Engineer: The target is a Roadblock/LAMTOR2 domain-containing protein from Drosophila.

Target sequence: MAESRRVSQKSRSSTPSAQHQAYDGDAFVQHFEKRGAREIIIMDPVGKPIRSTVSQRRTYNYASLLKPLATMARNVVRDLDPANDVTFMRLRSETHEVHVSLNTEFIVVVIQKLKRKAK

Starting minibinder: SEKEVVEKMTEEEKEVIRVLYRFIKANGGDLSPKIREGLAILKAIAGMEEDEAVRNGLMELAEELSNAGPDGKPPEEAFEALKRYYELVN

Computed backbone of the complex, before any changes:
């Protein structure tokens, strides 16, 4: 009977699971990953990756290549009209389309494989 | 109108609306950094949309939700707009 310590506690109020897991961005990104159609990378405004549906290696590769491009695009638009800003840019290659959405908090990259043309 | 926008939305866009509403509501209306990532995803997907009404409607929604006030919550009108979209997609 040795709870002699003053365990005054009141009890076991279990710590509520604060891990009641308020929603987080990983769950949102995982949702798109499970759909399988598009790959998504979220970066901070300076181009550092925050979340990604693809491998770490591919994420870093996209981020390091797209960061200077996004900076240049923003500079072009602001130099042409300082009251303006770029909102997105789209790169379409022979096999993929890369959509880069820009705002003050995030750079969002959506990568989509193009469908092959029917012959 | 919002109803016309929803009629033209893809199922992927509708699911984004469902998920976003549930996440903001579960977070007590606060726009945590992670929910702001979701808003940025909504903007990116809307920007790929070819239909101008859908693109503009979803972009406007995402931008208005992103304009959190000092309490970290979106303007009530923006959240009510999200709720209307949620009801229409369900």
């Amino acid at each position: 009977m040795a709870e002699s310590r003053r365990v005054s506690q009141k009890s076991r109020s279990s710590t509520p699971s604060a891990q009641h897991q308020a929603y987080d961005g990983d769950a949102f990104v995982q949702h798109f990953e499970k759909r399988g159609a598009r790959e998504i990378i979220i970066m901070d405004p300076v181009g550092k990756p925050i979340r990604s549906t693809v491998s770490q290696r591919r994420t870093y590769n996209y981020a390091s290549l797209l960061k200077p491009l996004a900076t240049m695009a923003r500079n072009v638009v602001r130099d042409l009209d300082p009251a303006n800003d770029v909102t997105f840019m789209r790169l379409r290659s022979e096999t993929h389309e890369v959509h880069v959405s820009l705002n003050t908090e995030f750079i969002v990259v959506v990568i989509q494989k193009l469908k092959r043309k029917a012959k | 109108s919002e109803k016309e926008v929803v009629e033209k939305m893809t199922e992927e866009e509708k699911e984004v609306i469902r998920v976003l509403y549930r996440f903001i509501k579960a977070n007590g209306g606060d726009l945590s950094p992670k929910i702001r990532e979701g808003l940025a995803i909504l903007k990116a997907i809307a920007g790929m949309e070819e239909d101008e009404a859908v693109r503009n409607g979803l972009m406007e929604l995402a931008e208005e939700l992103s304009n959190a006030g000092p309490d970290g919550k979106p303007p009530e009108e923006a959240f009510e707009a999200l709720k209307r979209y949620y009801e229409l997609v369900n």

Analyst: Every structure and outcome here comes from computational prediction, with nothing measured in an assay.

Engineer: Binder Glu37, in helix 3, lies against target Ile42 and Phe106 and forms a salt bridge with Arg51. True or false: Glu37Ile weakens binding.

Analyst: False; predicted binding barely shifts, so the starting design remains the incumbent. Isoleucine keeps both hydrophobic contacts but loses target Arg51. Its greasier surface may offset the missing salt bridge.

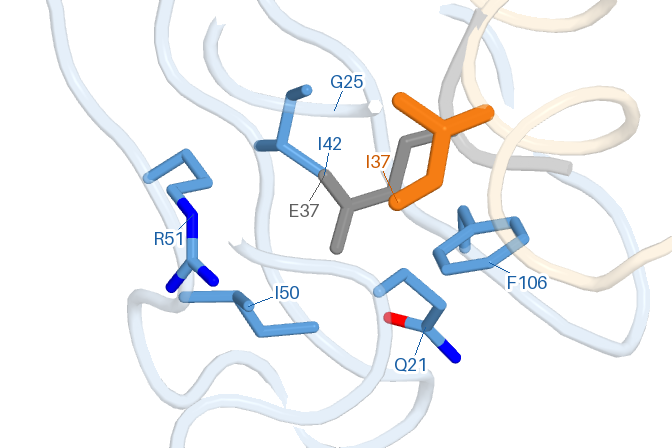
Glu37Ile, old side chain gray and new orange, with target residues including Ile42, Arg51 and Phe106 in blue. Throughout, dashed lines are the polar contacts of just the one model drawn; the text follows the consensus of the predictions, so the two can differ.

Engineer: Binder Lys34, also in helix 3, pairs with target Asp24 and touches Gly25 and Arg51. What's Lys34Glu likely to do?

Analyst: Likely enhance binding, by the prediction, and this variant becomes the incumbent. Glutamate still touches target Asp24 and Gly25, without the salt bridge. Removing a positive charge beside target Arg51 may help in this setting.

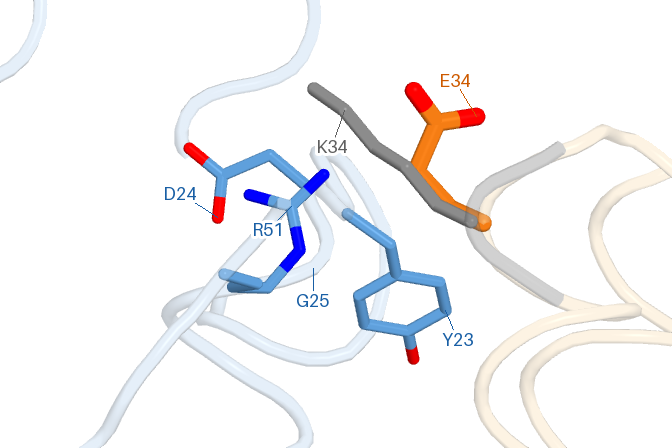
Lys34Glu with target Asp24, Gly25 and Arg51.

Engineer: Further along helix 3, binder Lys43 and Gly47 only graze the target, while Met48 meets target Arg38, His99, Val110 and Gln112. Do Lys43His, Gly47Val and Met48Trp make a better or worse binder?

Analyst: A worse one, as modelled, so they are dropped. Histidine makes no lasting contact, and valine reaches target Phe88. Tryptophan hydrogen-bonds to target His99 but shifts toward Phe88, Met89 and Arg90. Leaving methionine's site may be the cost, though no edit is isolated.

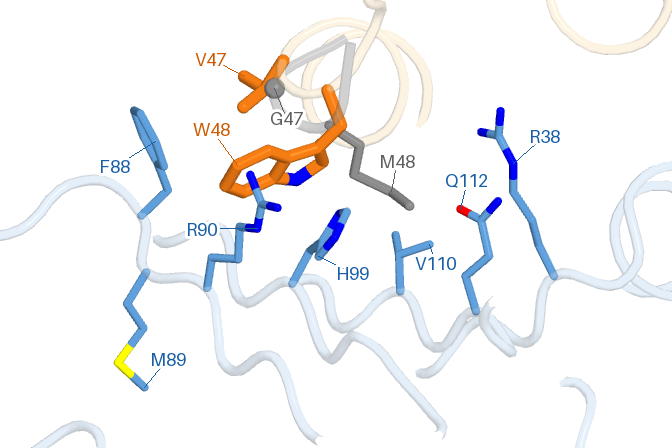
Met48Trp and Gly47Val with target Phe88, Arg90, His99 and Val110.

Engineer: Binder Val16, in helix 2, touches target Phe28 and Phe32. Binder Glu37 still pairs with target Arg51, and binder Leu42 has no regular partner. Are Val16Asp, Glu37Met and Leu42Phe an upgrade?

Analyst: Yes, a predicted upgrade, and all three carry forward. Aspartate hydrogen-bonds to target His31 and forms a salt bridge with Arg35. Methionine spans target Val29, Ile42, Arg51 and Phe106, and phenylalanine meets Phe32. Both polar pairing and broader hydrophobic packing plausibly contribute.

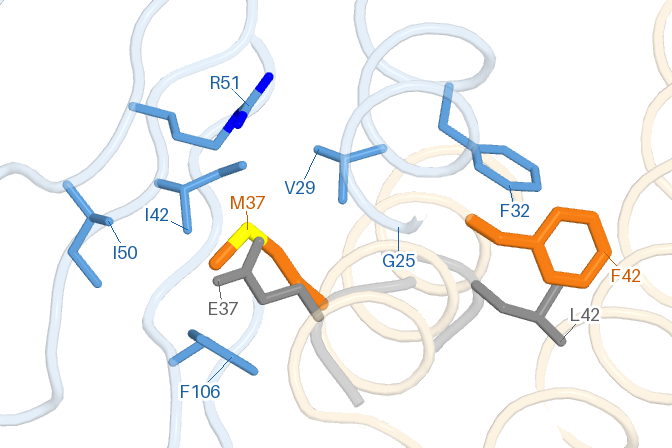
Glu37Met and Leu42Phe with target Val29, Phe32, Ile42 and Phe106.

Engineer: Next come Met37Leu, Gly38Val and Ala44Val. The methionine has those new partners, the glycine skims target Phe28, Val29 and Phe32, and the alanine touches Val108. Claim: this variant beats the incumbent. Agree or disagree?

Analyst: Disagree; it is predicted to bind far worse. Leucine loses target Val29 and Arg51. Binder Val38 meets target Phe28, and binder Val44 presses against the target's strands. Helix 2 loses some contact with target Phe32, suggesting that added bulk disturbs the fit, but blame can't be assigned individually.

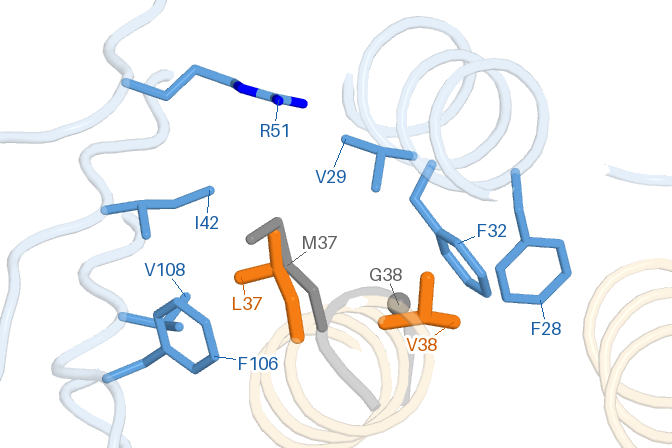
Met37Leu and Gly38Val with target Phe28, Val29, Ile42 and Phe106.

Engineer: Binder Ala40 brushes target Asn103, Phe106 and Val108. True or false: Ala40Leu weakens binding.

Analyst: True, predicted binding weakens, so alanine stays. Leucine contacts target Ser101, Leu102, Phe106 and Val108, but binder Met37, Ile41 and Ala44 all lose contacts. A larger side chain probably props helix 3 away from the strands.

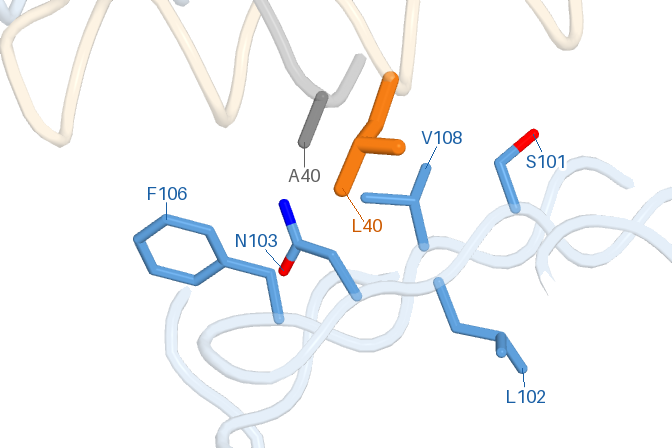
Ala40Leu with target Ser101, Leu102, Phe106 and Val108.

Engineer: Binder Ala44 rests on target Val108. What's Ala44Asn likely to do?

Analyst: Likely nothing to computed binding, and it isn't kept. Asparagine hydrogen-bonds to target Ser101 and the backbone of His99 and Val108. Those bonds may only repay the cost of stripping water from its amide.

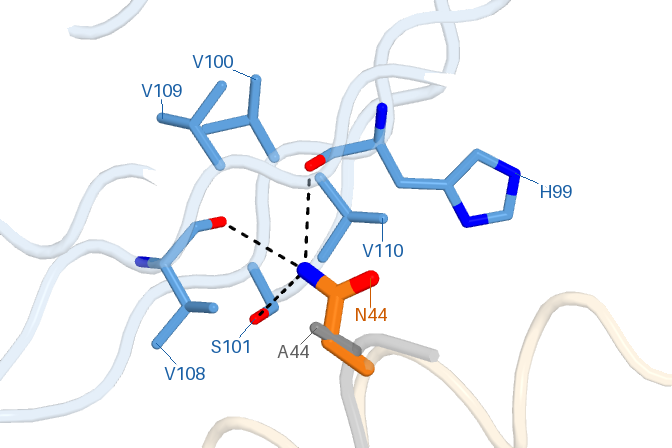
Ala44Asn with target His99, Ser101, Val108 and Val110.

Engineer: Binder Phe23 touches target Tyr23, Asp24 and Phe28, while binder Met37 and Ile41 cover the patch around target Ile42. Do Phe23His, Met37Ile and Ile41Leu give a better or worse binder?

Analyst: A worse one in the prediction, so the incumbent holds. Histidine bonds to the backbone of target Tyr23. Isoleucine retains only target Phe106, and leucine trades Ile42 for Val29 and Val108. Uncovering target Ile42 may hurt, though these edits act together.

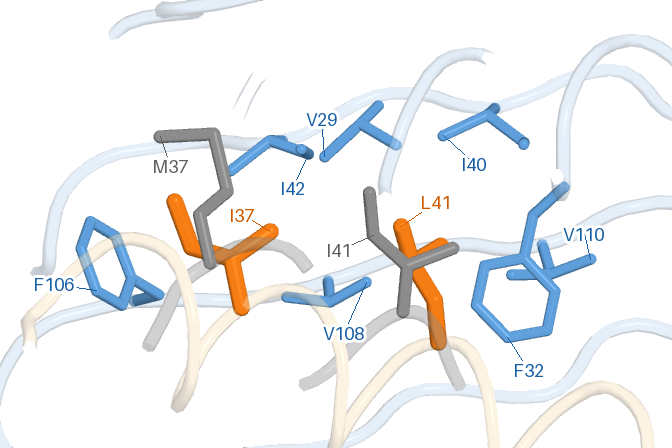
Ile41Leu and Met37Ile with target Phe32, Ile40, Ile42 and Phe106.

Engineer: Binder Val19 touches target Phe28, His31 and Phe32, a turn from binder Phe23. Binder Ile45 touches target Arg35, Arg38 and Ile40. Are Val19His, Phe23Met and Ile45Trp an upgrade?

Analyst: No, a predicted downgrade, and none is kept. Histidine loses target Phe32, methionine holds only Phe28, and tryptophan lies against Arg35 and Val110. Thinner coverage of the target's aromatic helix could explain the combined loss.

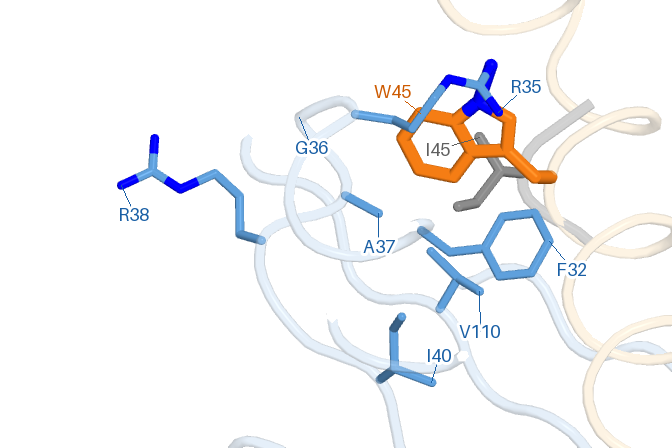
Ile45Trp with target Arg35, Arg38, Ile40 and Val110.

Engineer: Binder Glu15 just reaches target His31. Claim: Glu15Lys binds better than the incumbent. Agree or disagree?

Analyst: Disagree; it's predicted to be about equal, so glutamate stays. Lysine leans on target His31 without forming a salt bridge, and charge seems to matter little at this edge.

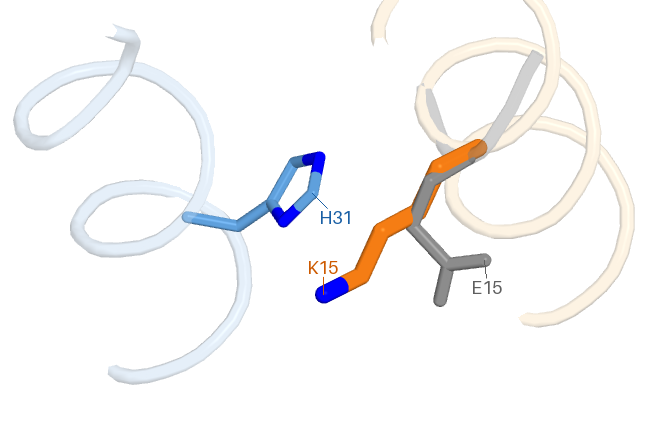
Glu15Lys with target His31.

Engineer: Binder Asp16 bonds to target His31 and Arg35, binder Leu20 touches target Phe28 and Phe32, and the binder's loop residue Glu50 has no stable contact. True or false: Asp16Ile, Leu20Ile and Glu50Asp weaken binding.

Analyst: True, modelled binding weakens, and they are discarded. Binder Ile16 keeps only target Phe32, binder Ile20 only target Phe28, and the new aspartate grazes target Arg90. Losing the polar bonds at position 16 is a plausible cause, though not isolated here.

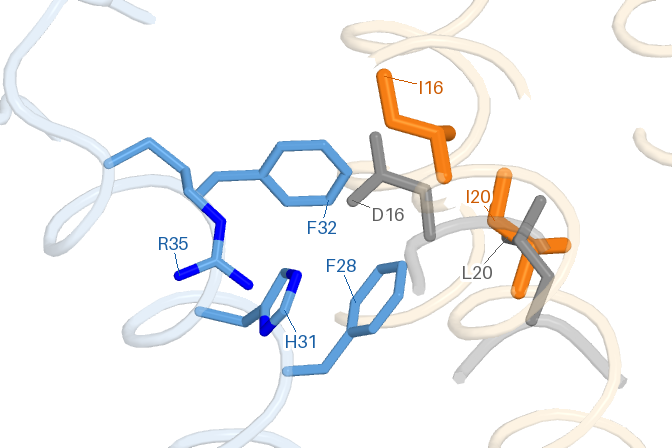
Asp16Ile and Leu20Ile with target Phe28, His31, Phe32 and Arg35.

Engineer: What's Asp16Tyr alone likely to do, replacing that same partner of target His31 and Arg35?

Analyst: Likely diminish binding, according to the prediction, so aspartate stays. Tyrosine touches target Phe32 but makes neither polar bond, and binder Glu12 switches from target Arg35 to Arg38. This suggests that a small acid suits the site better than a ring.

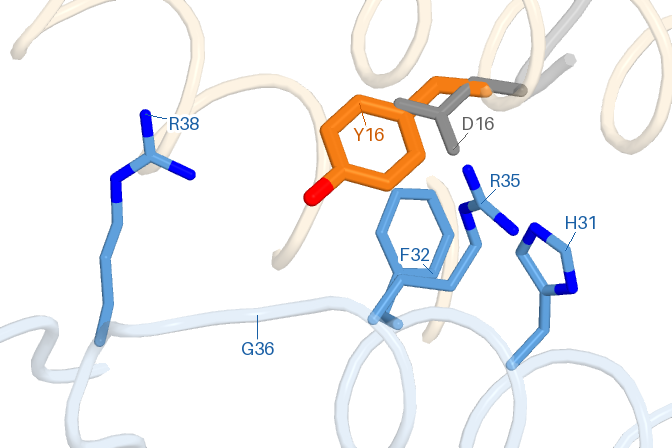
Asp16Tyr with target His31, Phe32, Arg35 and Arg38.

Engineer: Back to binder Ala44, against target Val108. Does Ala44Gln make a better or worse binder?

Analyst: Neither; predicted binding stays comparable, and alanine remains. Glutamine bonds to the backbone of target His99 and Val108, while binder Ile45 and Met48 lose some packing. As with asparagine, gains and costs apparently cancel.

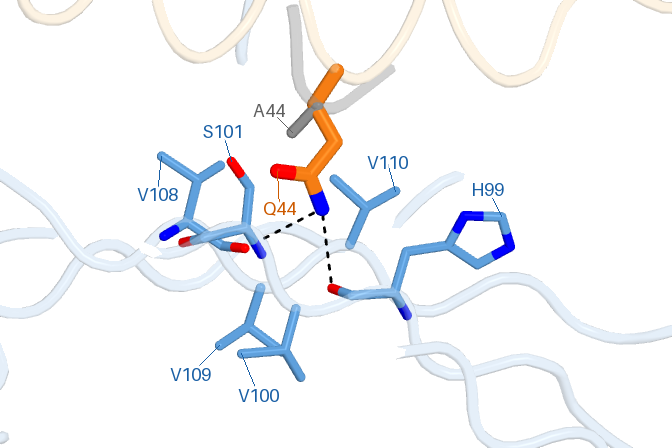
Ala44Gln with target His99, Ser101, Val108 and Val110.

Engineer: Binder Asp16 and Arg36 form salt bridges with target Arg35 and Glu105, respectively, and binder Leu39 brushes target Phe28. Are Asp16Leu, Arg36His and Leu39Tyr an upgrade?

Analyst: No, a large predicted downgrade, so the incumbent stands. Leucine lies against target Phe28 and Phe32, histidine meets Phe106, and tyrosine finds no consistent partner. Removing salt bridges from both helices at once may account for the size of the drop.

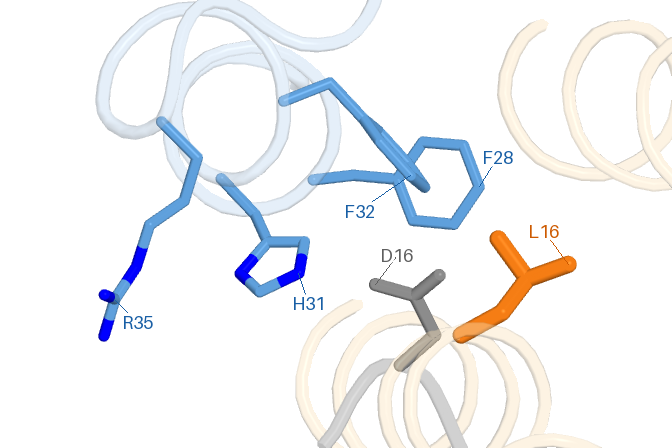
Asp16Leu with target Phe28, His31, Phe32 and Arg35.

Engineer: Binder Val19 and Phe23 still share target Phe28, and binder Ile45 touches target Arg35, Arg38 and Ile40. Claim: Val19Tyr, Phe23Met and Ile45Gln beat the incumbent. Agree or disagree?

Analyst: Disagree; the variant is expected to bind worse and is set aside. Glutamine hydrogen-bonds to target Arg35 and the Phe32 backbone but leaves Ile40. Tyrosine loses target Phe32, and methionine keeps only Phe28. The new bonds apparently can't replace the lost packing.

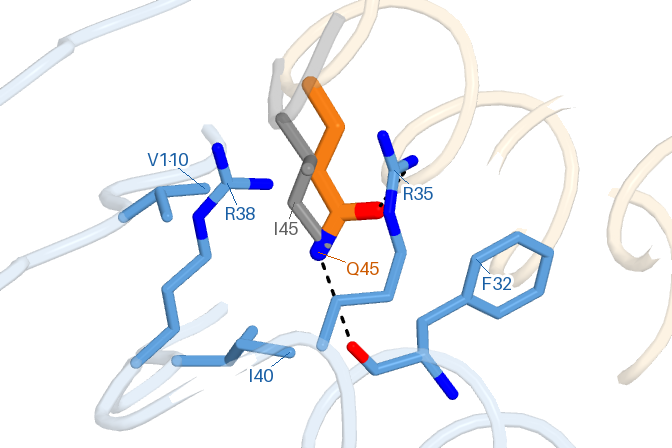
Ile45Gln with target Phe32, Arg35, Ile40 and Val110.

Engineer: Now Leu20Thr, Phe23Val and Glu34Lys. The leucine touches target Phe28 and Phe32, the phenylalanine target Tyr23, Asp24 and Phe28, and the glutamate target Gly25. True or false: these edits weaken binding.

Analyst: False, predicted binding strengthens, making this the incumbent. Threonine keeps target Phe28, valine keeps the ring's partners, and lysine now pairs with target Asp26, though still near Arg51. Binder Asn27 gains a backbone bond from target Tyr23. Smaller side chains may let helix 2 settle differently, but the credit belongs to the set.

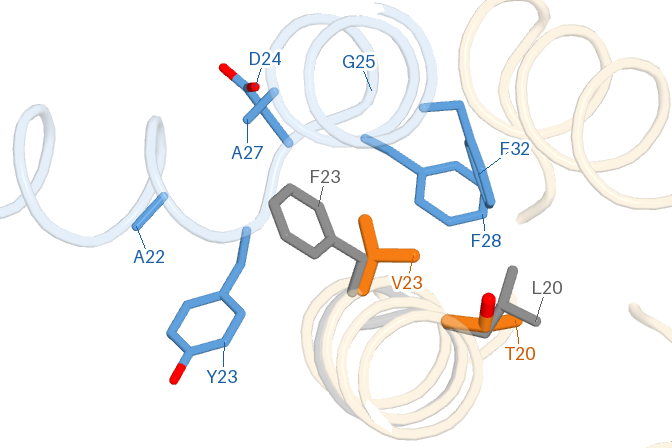
Phe23Val and Leu20Thr with target Tyr23, Asp24, Phe28 and Phe32.

Engineer: Binder Val23 touches target Tyr23, Asp24 and Phe28. What's Val23Phe likely to do?

Analyst: Likely nothing to predicted binding, so valine stays. The ring keeps those partners and adds target Ala27. Shrinking this position alone therefore seems not to explain the previous gain.

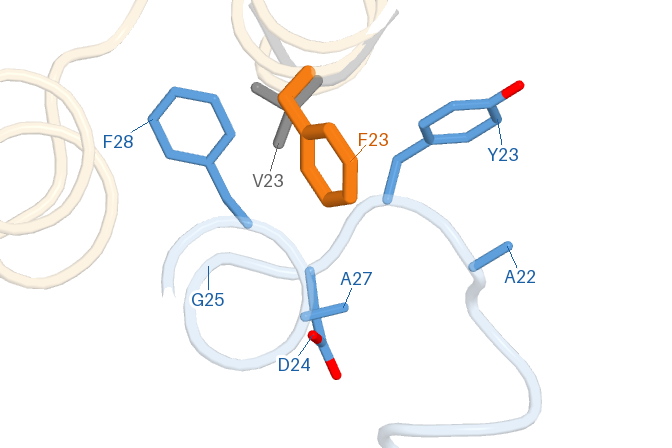
Val23Phe with target Tyr23, Asp24, Ala27 and Phe28.

Engineer: Binder Lys34 touches target Gly25 and pairs with Asp26, close to Arg51. Does Lys34Glu now make a better or worse binder?

Analyst: Neither; modelled binding is comparable, and lysine stays. Glutamate keeps only target Gly25, so the lost salt bridge may balance the relieved repulsion. The same edit helps earlier, so its value seems to depend on the surrounding design.

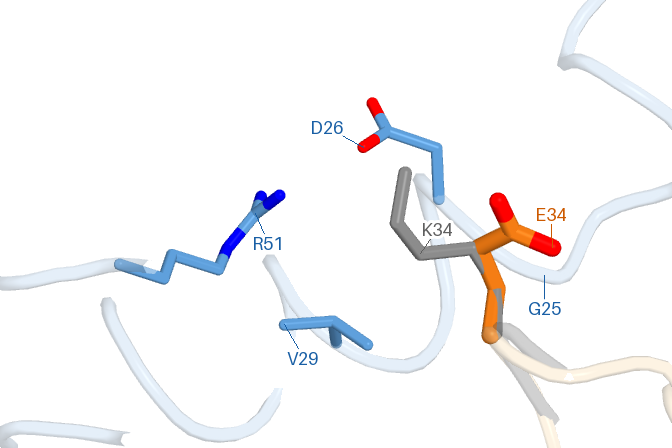
Lys34Glu with target Gly25, Asp26 and Arg51.

Engineer: Binder Met37 lies across target Val29, Ile42 and Phe106. Is Met37Ile an upgrade?

Analyst: No, a predicted downgrade, so methionine stays. Isoleucine has the same partners, which leaves the loss unexplained by its own contacts. Its branched, stiffer shape may fit less well, and neighbouring binder Arg36 loses packing against target Glu105.

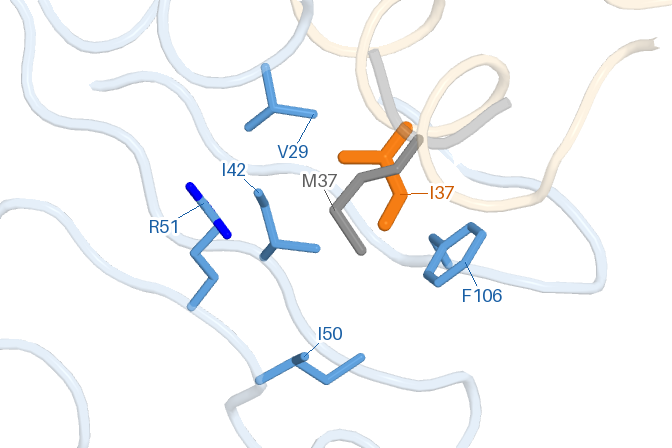
Met37Ile with target Val29, Ile42 and Phe106.

Engineer: Which design is best overall?

Analyst: The incumbent carrying Val16Asp, Leu20Thr, Phe23Val, Glu37Met and Leu42Phe, with position 34 back at lysine. It is predicted to bind far better than the start, with a confidently modelled interface.

Final sequence: SEKEVVEKMTEEEKEDIRVTYRVIKANGGDLSPKIRMGLAIFKAIAGMEEDEAVRNGLMELAEELSNAGPDGKPPEEAFEALKRYYELVN

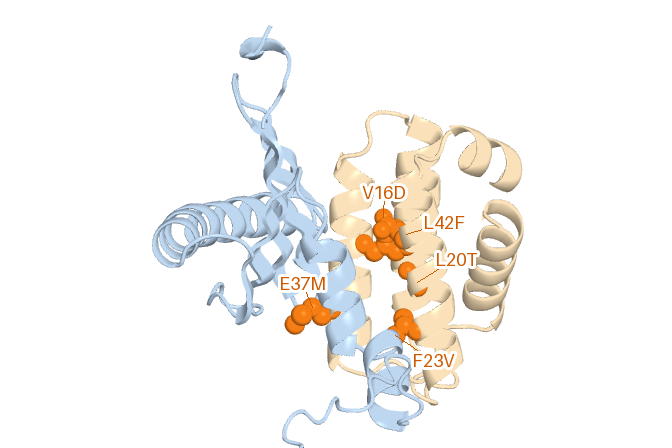
The final complex, with the target pale blue, the binder pale orange and side chains that differ from the start as orange spheres.

Engineer: What does this target want from a binder?

Analyst: The predictions favor a hydrophobic core with charged partners at its edges. On binder helix 3, flexible Met37 covers target Val29, Ile42 and Phe106, and does better than isoleucine. Binder Ile41, Phe42 and Ile45 gather around target Phe32, and binder Met48 reaches target His99 and Val110, though these positions change only in combinations.

On helix 2, they favor binder Asp16 for target His31 and Arg35, with binder Val19, Thr20 and Val23 covering target Phe28. Binder Arg36 supplies another salt bridge, to target Glu105. Binder positions 15 and 34 can tolerate either charge, position 23 takes valine or phenylalanine, and position 44 accepts an amide without benefit.

The predictions disfavor hydrophobic replacements for binder Asp16 and leucine in place of the small Ala40. Variants with more bulk at binder positions 19, 38, 45 or 48 also fare worse, although other edits accompany them. Extra contacts or hydrogen bonds alone don't ensure better predicted binding, especially when existing packing is lost.